# Mutations in a minibinder against a group II intron maturase domain protein

The target was a bacterial group II intron maturase-specific domain-containing protein.

Target sequence: MGTSGAPRVAKASFARLMYKLKPILRRGRGRSLLGTIQALTMILRGWRTYYALDDWKEIFERIDIHIRRHLRKLIWRAWKCPKTRERELRRRGLSSEQVWKSSVNGRGPWWNANASHTLKAFPNSVFWRMGLYSLLSKA

Starting binder sequence: DKDKKKLKKHILKQLDKIDEKFDEFDELNGKKGGDISDEEIDDHADQADNDMINNVLDFDLDADD

Structure prediction before any mutation:
């Protein structure tokens, strides 16, 4: 089975997307959450237009999940101390048990980005309302 | 068509592996909290992303790739 153009192009296009997203998802230097989402959306919308005819919905969903976990990581990291984290979680309606769980788990931002308390505090709809483009959308 | 399905499977596997790598880092950090800087976390995330990108680019659809 010789190499066709379509799988090679798809392989390269996926790698290019992830390469472009990486520095934005790192967000080390002064970019706000809204600014991060705006930058991501510009890249995602442009890329999705190029790949409008692909049937890679599972991959698109996984990239969307990956992006949202990174965004939750950035939110968690911006909360520099436990009292800030507890206040922000309580403000978002989490129970005392969930707030307590966040304060005693001893885990870093990546783990907490996927923890139940963070998923409840920042459901997918928060990012949608801020303008985050989904690869599952039509271009 | 079979090459397309193999590539799709490989990409999905790589995306799953990136979460595992981050979980492994958290586990090795053990009592983290104060031991790892934001820069170190970002460096590990960059390495995981680079590994994923390279693993996809290196995926051999046949001997000529």
């Amino acid at each position: 089975m010789g190499t066709s153009g379509a799988p090679r192009v798809a392989k390269a296009s996926f790698a290019r997307l992830m390469y472009k997203l990486k520095p934005i998802l790192r967000r080390g230097r002064g970019r706000s959450l809204l600014g991060t989402i705006q930058a991501l959306t510009m890249i995602l919308r442009g890329w999705r237009t190029y790949y409008a005819l692909d049937d890679w919905k599972e991959i698109f969903e996984r990239i969307d999940i990956h992006i949202r976990r990174h965004l939750r990581k950035l939110i968690w990291r911006a909360w520099k101390c436990p009292k800030t984290r507890e206040r922000e979680l309580r403000r978002r309606g989490l129970s005392s048990e969930q707030v307590w769980k966040s304060s005693v788990n001893g885990r870093g931002p990546w783990w907490n980005a996927n923890a139940s308390h963070t998923l409840k505090a920042f459901p997918n709809s928060v990012f949608w309302r801020m303008g985050l483009y989904s690869l599952l959308s039509k271009a | 068509d079979k090459d397309k399905k193999k590539l799709k499977k490989h990409i999905l596997k790589q995306l799953d592996k990136i979460d595992e790598k981050f979980d492994e880092f958290d586990e090795l950090n053990g009592k983290k909290g104060g031991d790892i800087s934001d820069e170190e976390i970002d460096d590990h995330a960059d390495q995981a992303d680079n590994d994923m990108i390279n693993n996809v680019l290196d995926f051999d659809l046949d001997a000529d790739d």

All structures and outcomes described here were predicted computationally, and none was measured in an experiment.

## K8→N and F22→M

The first mutant changed two residues in helix 1 of the starting design, the initial baseline. Binder K8 lay against target E58 and I59, forming a salt bridge with E58, while binder F22 touched target H70 and W110. The mutant scored about level with the baseline and was not kept. N8 hydrogen-bonded to target W56 and still touched I59, and M22 retained target W110, so these contacts may have made up for those lost.

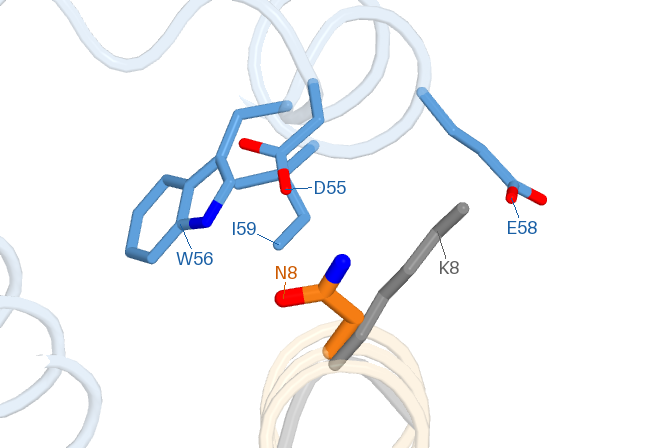
Binder K8→N, with the old side chain in gray, the new one in orange, and target D55, W56, E58 and I59 in blue. The close-ups each come from a single predicted structure, whose polar contacts are dashed; the text follows the consensus of the predictions, so the two can differ.

## D42→W and V56→Q

In helix 2, binder D42 formed salt bridges with target R26 and R77, and binder V56 rested on target F14. The double mutant was predicted to bind far worse. It could not be placed reliably on the target, so its contacts were unknown. Either a bulky ring replacing a paired charge or a polar amide beside an aromatic ring could have been responsible.

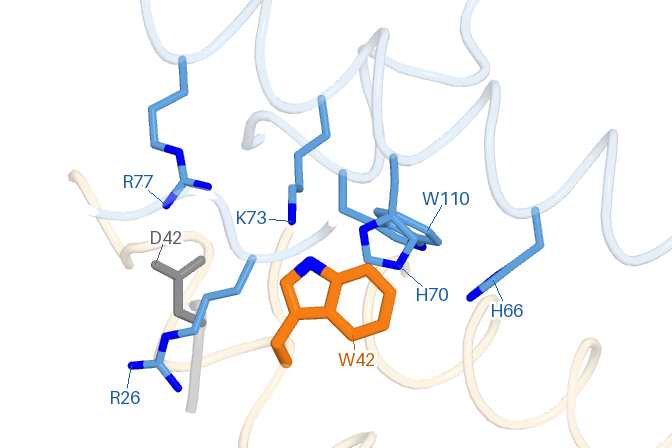
D42→W, with the mutant laid onto the earlier design's pose, near target R26, K73 and R77.

## D3→K

This mutation reversed the charge of binder D3, which touched target P7. Predicted binding was essentially unchanged. K3 still met P7, a contact that probably depended little on charge.

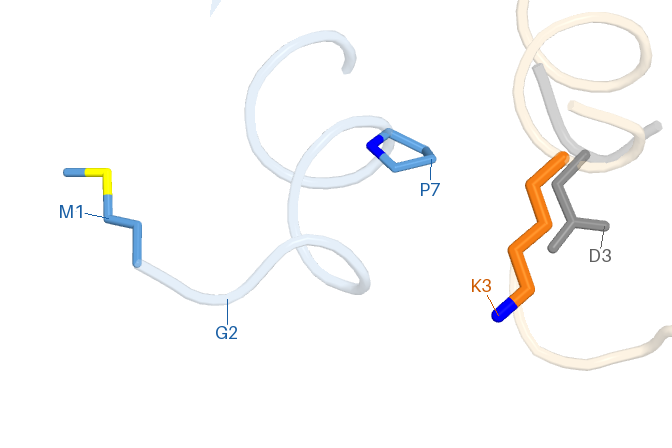
D3→K beside target M1, G2 and P7.

## D3→N

The same aspartate next to target P7 was then replaced by its neutral amide. This mutant scored neither clearly above nor below the baseline. N3 only grazed P7, suggesting that the position contributed little, and D3 was retained.

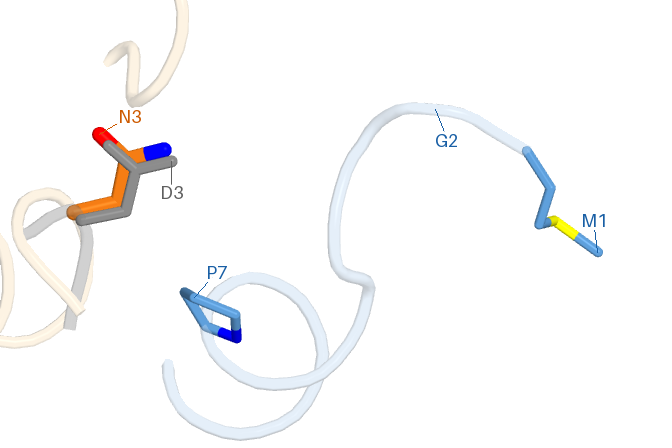
D3→N with target M1, G2 and P7.

## L15→F

Binder L15, midway along helix 1, contacted target F14 and R62. With phenylalanine there, the design was predicted to bind better and became the baseline. F15 kept both partners and also reached target M18, I63 and H66. The larger ring probably filled a largely nonpolar hollow that leucine had only partly occupied. Smaller shifts appeared elsewhere, including a hydrogen bond from binder D49 to target H66.

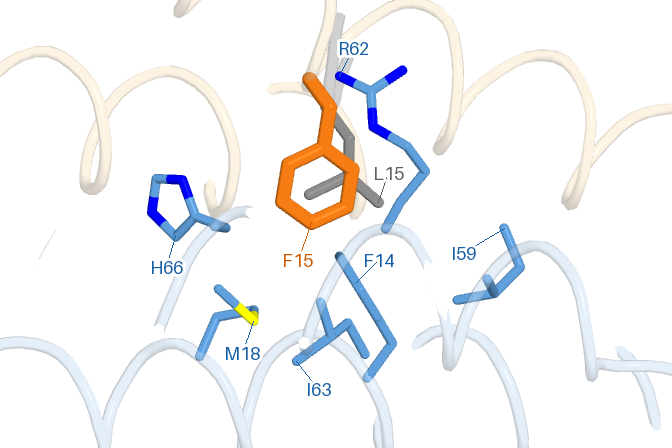
L15→F among target F14, M18, I59, R62, I63 and H66.

## K4→M

Binder K4 made only glancing contact with target P7 and D55. Methionine was expected to leave affinity about the same, and the baseline stood. M4 settled against target A6, P7, A10 and W56, while the bond between binder D49 and target H66 disappeared. A wider nonpolar contact was not enough for a predicted gain here.

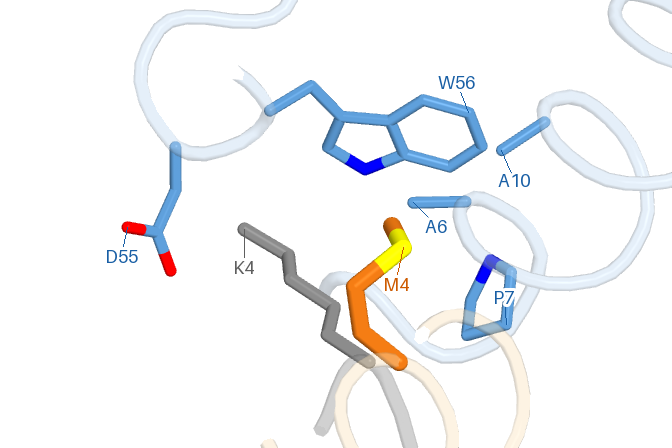
K4→M near target A6, P7, A10, D55 and W56.

## D62→H

In the binder's C-terminal loop, D62 formed a salt bridge with target R8. The histidine mutant scored on a par with the baseline and was set aside. H62 had no persistent partner, and binder L61 also lost contact with R8. A salt bridge on a presumably mobile, solvated tail may have been worth little.

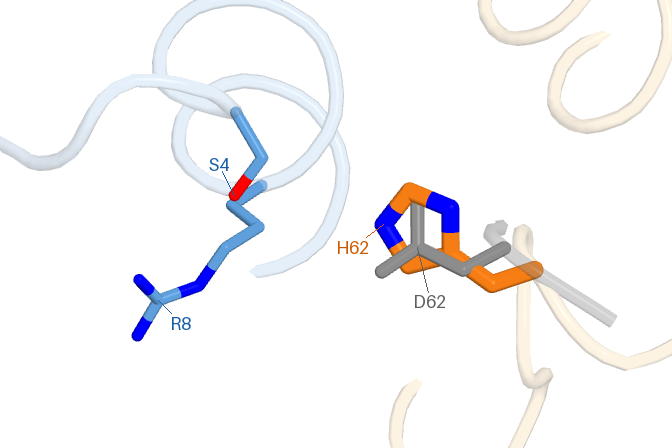
D62→H with target S4 and R8.

## D26→I

Binder D26, late in helix 1, lay against target W111 and hydrogen-bonded to its backbone. Isoleucine was expected to reduce affinity. I26 merely brushed target R107. A carboxylate can accept hydrogen bonds from backbone amides and a hydrocarbon cannot, which likely explained the decline.

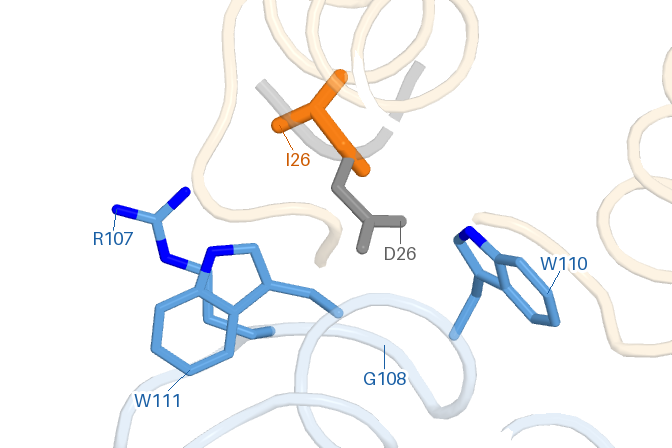
D26→I beside target R107, G108, W110 and W111.

## L7→D and E39→R

Binder L7 sat among target A10, K11 and W56, and binder E39 formed a salt bridge with target R26. Together, the mutations scored below the baseline. D7 paired with target K11 but gave up A10 and W56, and K11 lost its hydrogen bonds to the backbone of binder L57 and F59. Binder R39 hardly reached target R26. Either site could have caused the loss, and this mutant alone did not separate them.

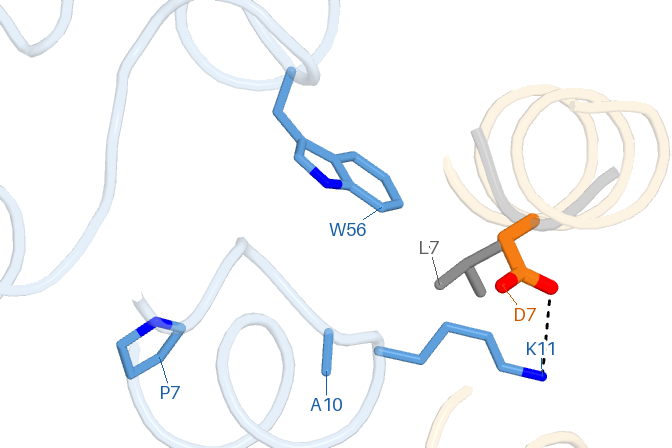
L7→D among target P7, A10, K11 and W56.

## E39→R

Binder E39, the partner of target R26, was next mutated alone. The design was predicted to bind about as well as the baseline, which stayed in place. R39 again made little contact with R26, so the salt bridge appeared dispensable. This implicated L7→D in the preceding loss, probably because its new charge pair could not replace the nonpolar contacts and backbone bonds it cost.

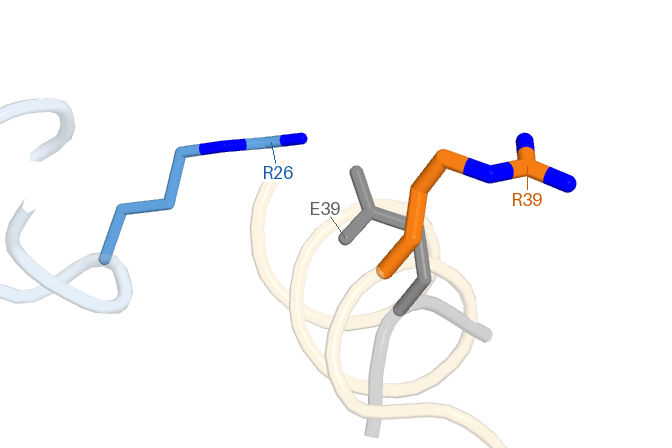
E39→R next to target R26.

## V56→E

Binder V56, which rested on target F14, was changed to glutamate. The mutant scored far below the baseline. E56 touched target F14 and A15 but found no charged partner, and the links from binder D16 to target R62 and from binder D49 to target H66 were lost. Stripping water from a carboxylate against a nonpolar surface was the likely penalty. A similar mismatch may have affected the earlier mutant containing V56→Q.

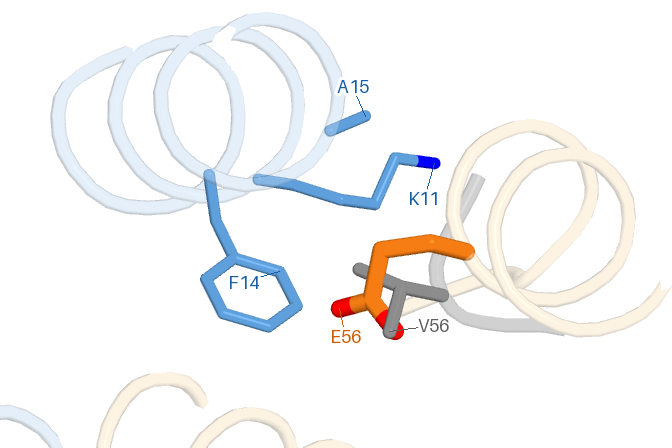
V56→E beside target K11, F14 and A15.

## D26→L and D62→E

This mutant altered binder D26, hydrogen-bonded to the backbone of target W111, and binder D62, paired with target R8. It was predicted to bind worse. L26 still touched W111 but made no hydrogen bond, and E62 held no lasting contact. The mutations were not tested separately, but the earlier D26→I and D62→H results pointed to the missing backbone bond as the likelier cause.

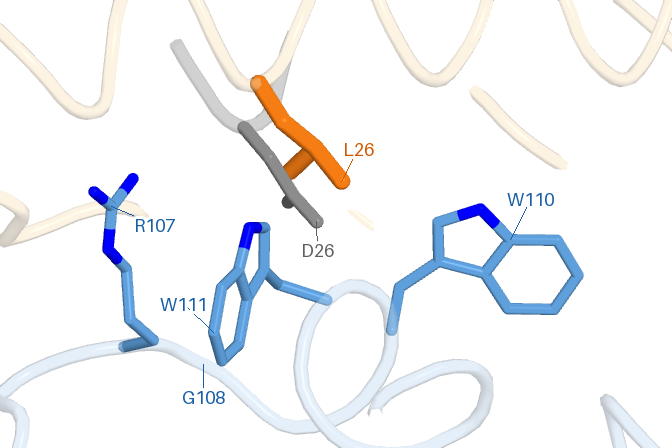
D26→L with target R107, G108, W110 and W111.

## F22→Y

In the baseline, binder F22 leaned on target W110. Adding a hydroxyl made no appreciable difference to predicted affinity, and phenylalanine was retained. Y22 touched target H66, R69 and W110 and hydrogen-bonded to H70. These gains may have been offset in helix 2, where binder D49 lost its bond to target H66 and binder N50 no longer lay against target K22.

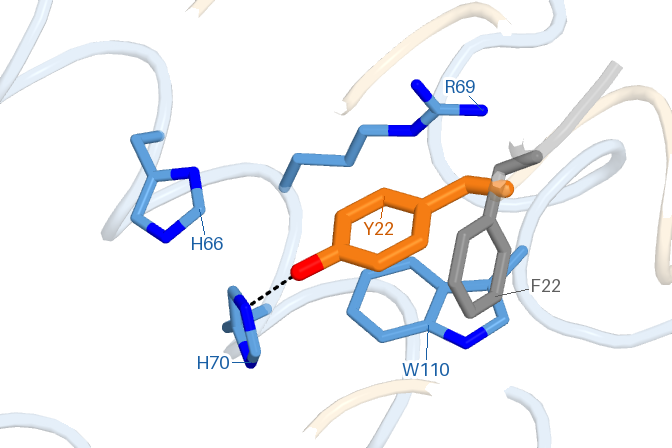
F22→Y among target H66, R69, H70 and W110.

## D42→Q

Binder D42 formed salt bridges with target K73 and R77, along with hydrogen bonds to target R26 and R27. Glutamine scored much the same as aspartate and was not adopted. Q42 lost the salt bridges but hydrogen-bonded to R26 and K73, suggesting that a neutral polar group could serve this basic patch about equally well.

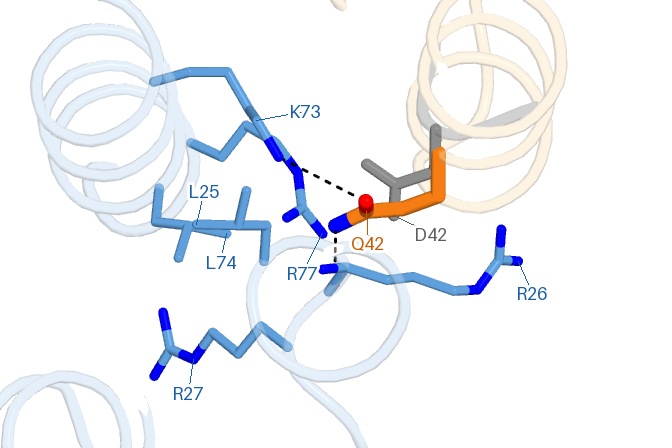
D42→Q near target R26, R27, K73 and R77.

## N29→Y

Near the end of helix 1, binder N29 scarcely reached target G108. Tyrosine was expected to enhance affinity, and it joined F15 in a new baseline. Y29 lay along target R107, G108 and P109. Its broad ring probably covered a stretch of this loop that the short asparagine had left exposed.

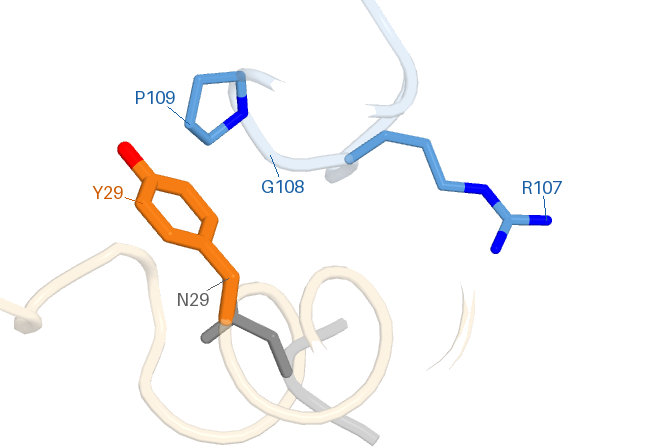
N29→Y beside target R107, G108 and P109.

## Y29→W

Binder Y29, in contact with target R107, G108 and P109, was then enlarged to tryptophan. The two scored about equally, so tyrosine stayed. W29 kept target G108 and P109 and exchanged R107 for W76. Either aromatic ring seemed able to cover this surface.

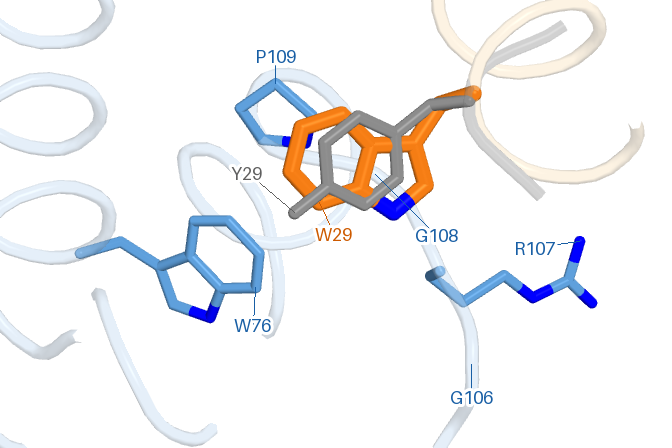
Y29→W with target W76, R107, G108 and P109.

## I18→Y

Binder I18 touched target H66. The tyrosine mutant was predicted to bind no better or worse, and the baseline was unchanged. Y18 contacted target H66, H70 and W110 and hydrogen-bonded to H70. However, binder F22 lost target H66 and R69, and binder D16 lost its salt bridge to target R62. The new ring may largely have redistributed contacts among neighbours.

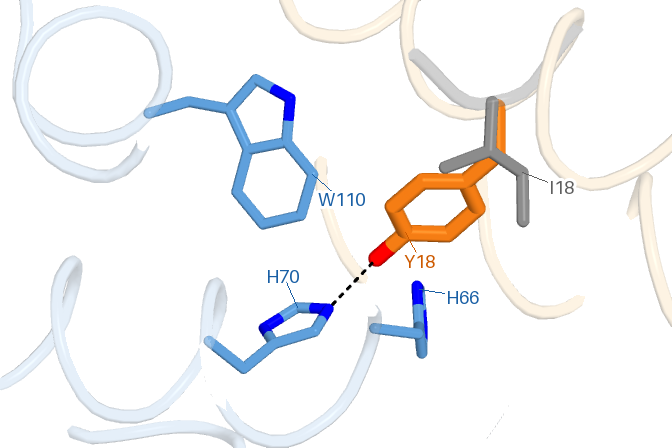
I18→Y among target H66, H70 and W110.

## K4→M and D49→T

Binder K4 lay at the fringe of target P7, D55 and W56, while binder D49 touched target K22 and hydrogen-bonded to target H66. The double mutant scored above the baseline, and both mutations were kept. M4 fitted against target A6, P7, A10 and W56, and binder K8 shifted from target E58 toward D55 and W56. T49 retained target K22 but not the bond to H66.

K4→M alone had been neutral on an earlier baseline, and D49→T was never tested alone, so neither could be credited individually. Added nonpolar contact and the removal of a charge from the interface may have acted together.

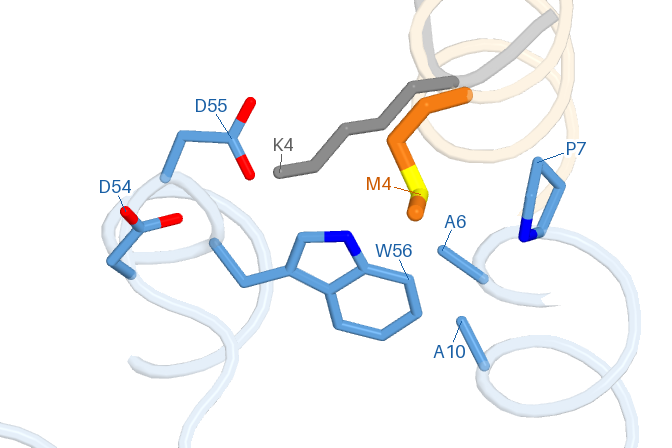
K4→M near target A6, P7, A10, D54, D55 and W56.

## The final design and the target's preferences

The best design carried K4→M, L15→F, N29→Y and D49→T. It was predicted to bind far better than the starting design, and its interface was modelled with confidence.

Final binder sequence: DKDMKKLKKHILKQFDKIDEKFDEFDELYGKKGGDISDEEIDDHADQATNDMINNVLDFDLDADD

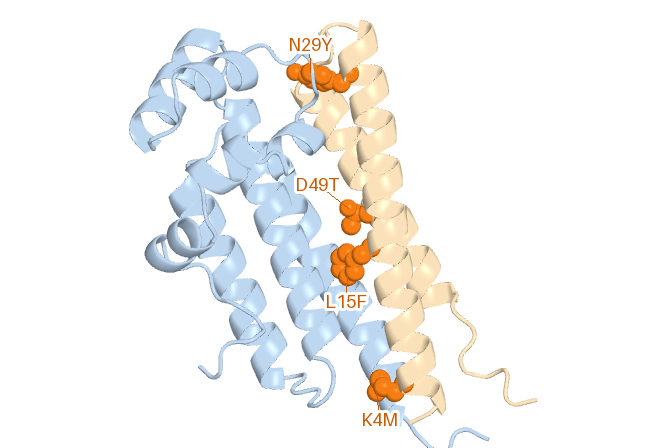
The whole final complex, with the target in pale blue, the binder in pale orange and the side chains that differ from the start as orange spheres.

The predictions favored a nonpolar core around target F14, M18, W56 and I59, supplied by binder L7, I11, L12, F15, M52, I53 and V56. Among the binder positions tested, they preferred phenylalanine to leucine at 15 and nonpolar side chains to acidic ones at 56 and, by inference, 7. Methionine at 4 gave a gain only in the mutant that also had threonine at 49.

Around target G108 to W111, the predictions favored a hydrogen-bond acceptor, aspartate, at binder position 26 and an aromatic ring, tyrosine or tryptophan, at 29. Binder D38, D42, D43 and D46 faced the basic target residues R26, R77 and K80, although glutamine served as well at 42. Binder positions 3, 39 and 62 tolerated changes of charge, and tyrosine at 18 or 22 added local contacts without a predicted benefit.

The changes to avoid, on these predictions, were a charge on the binder's nonpolar face, above all at 56, an aliphatic side chain at 26, and the combination of tryptophan at 42 with glutamine at 56.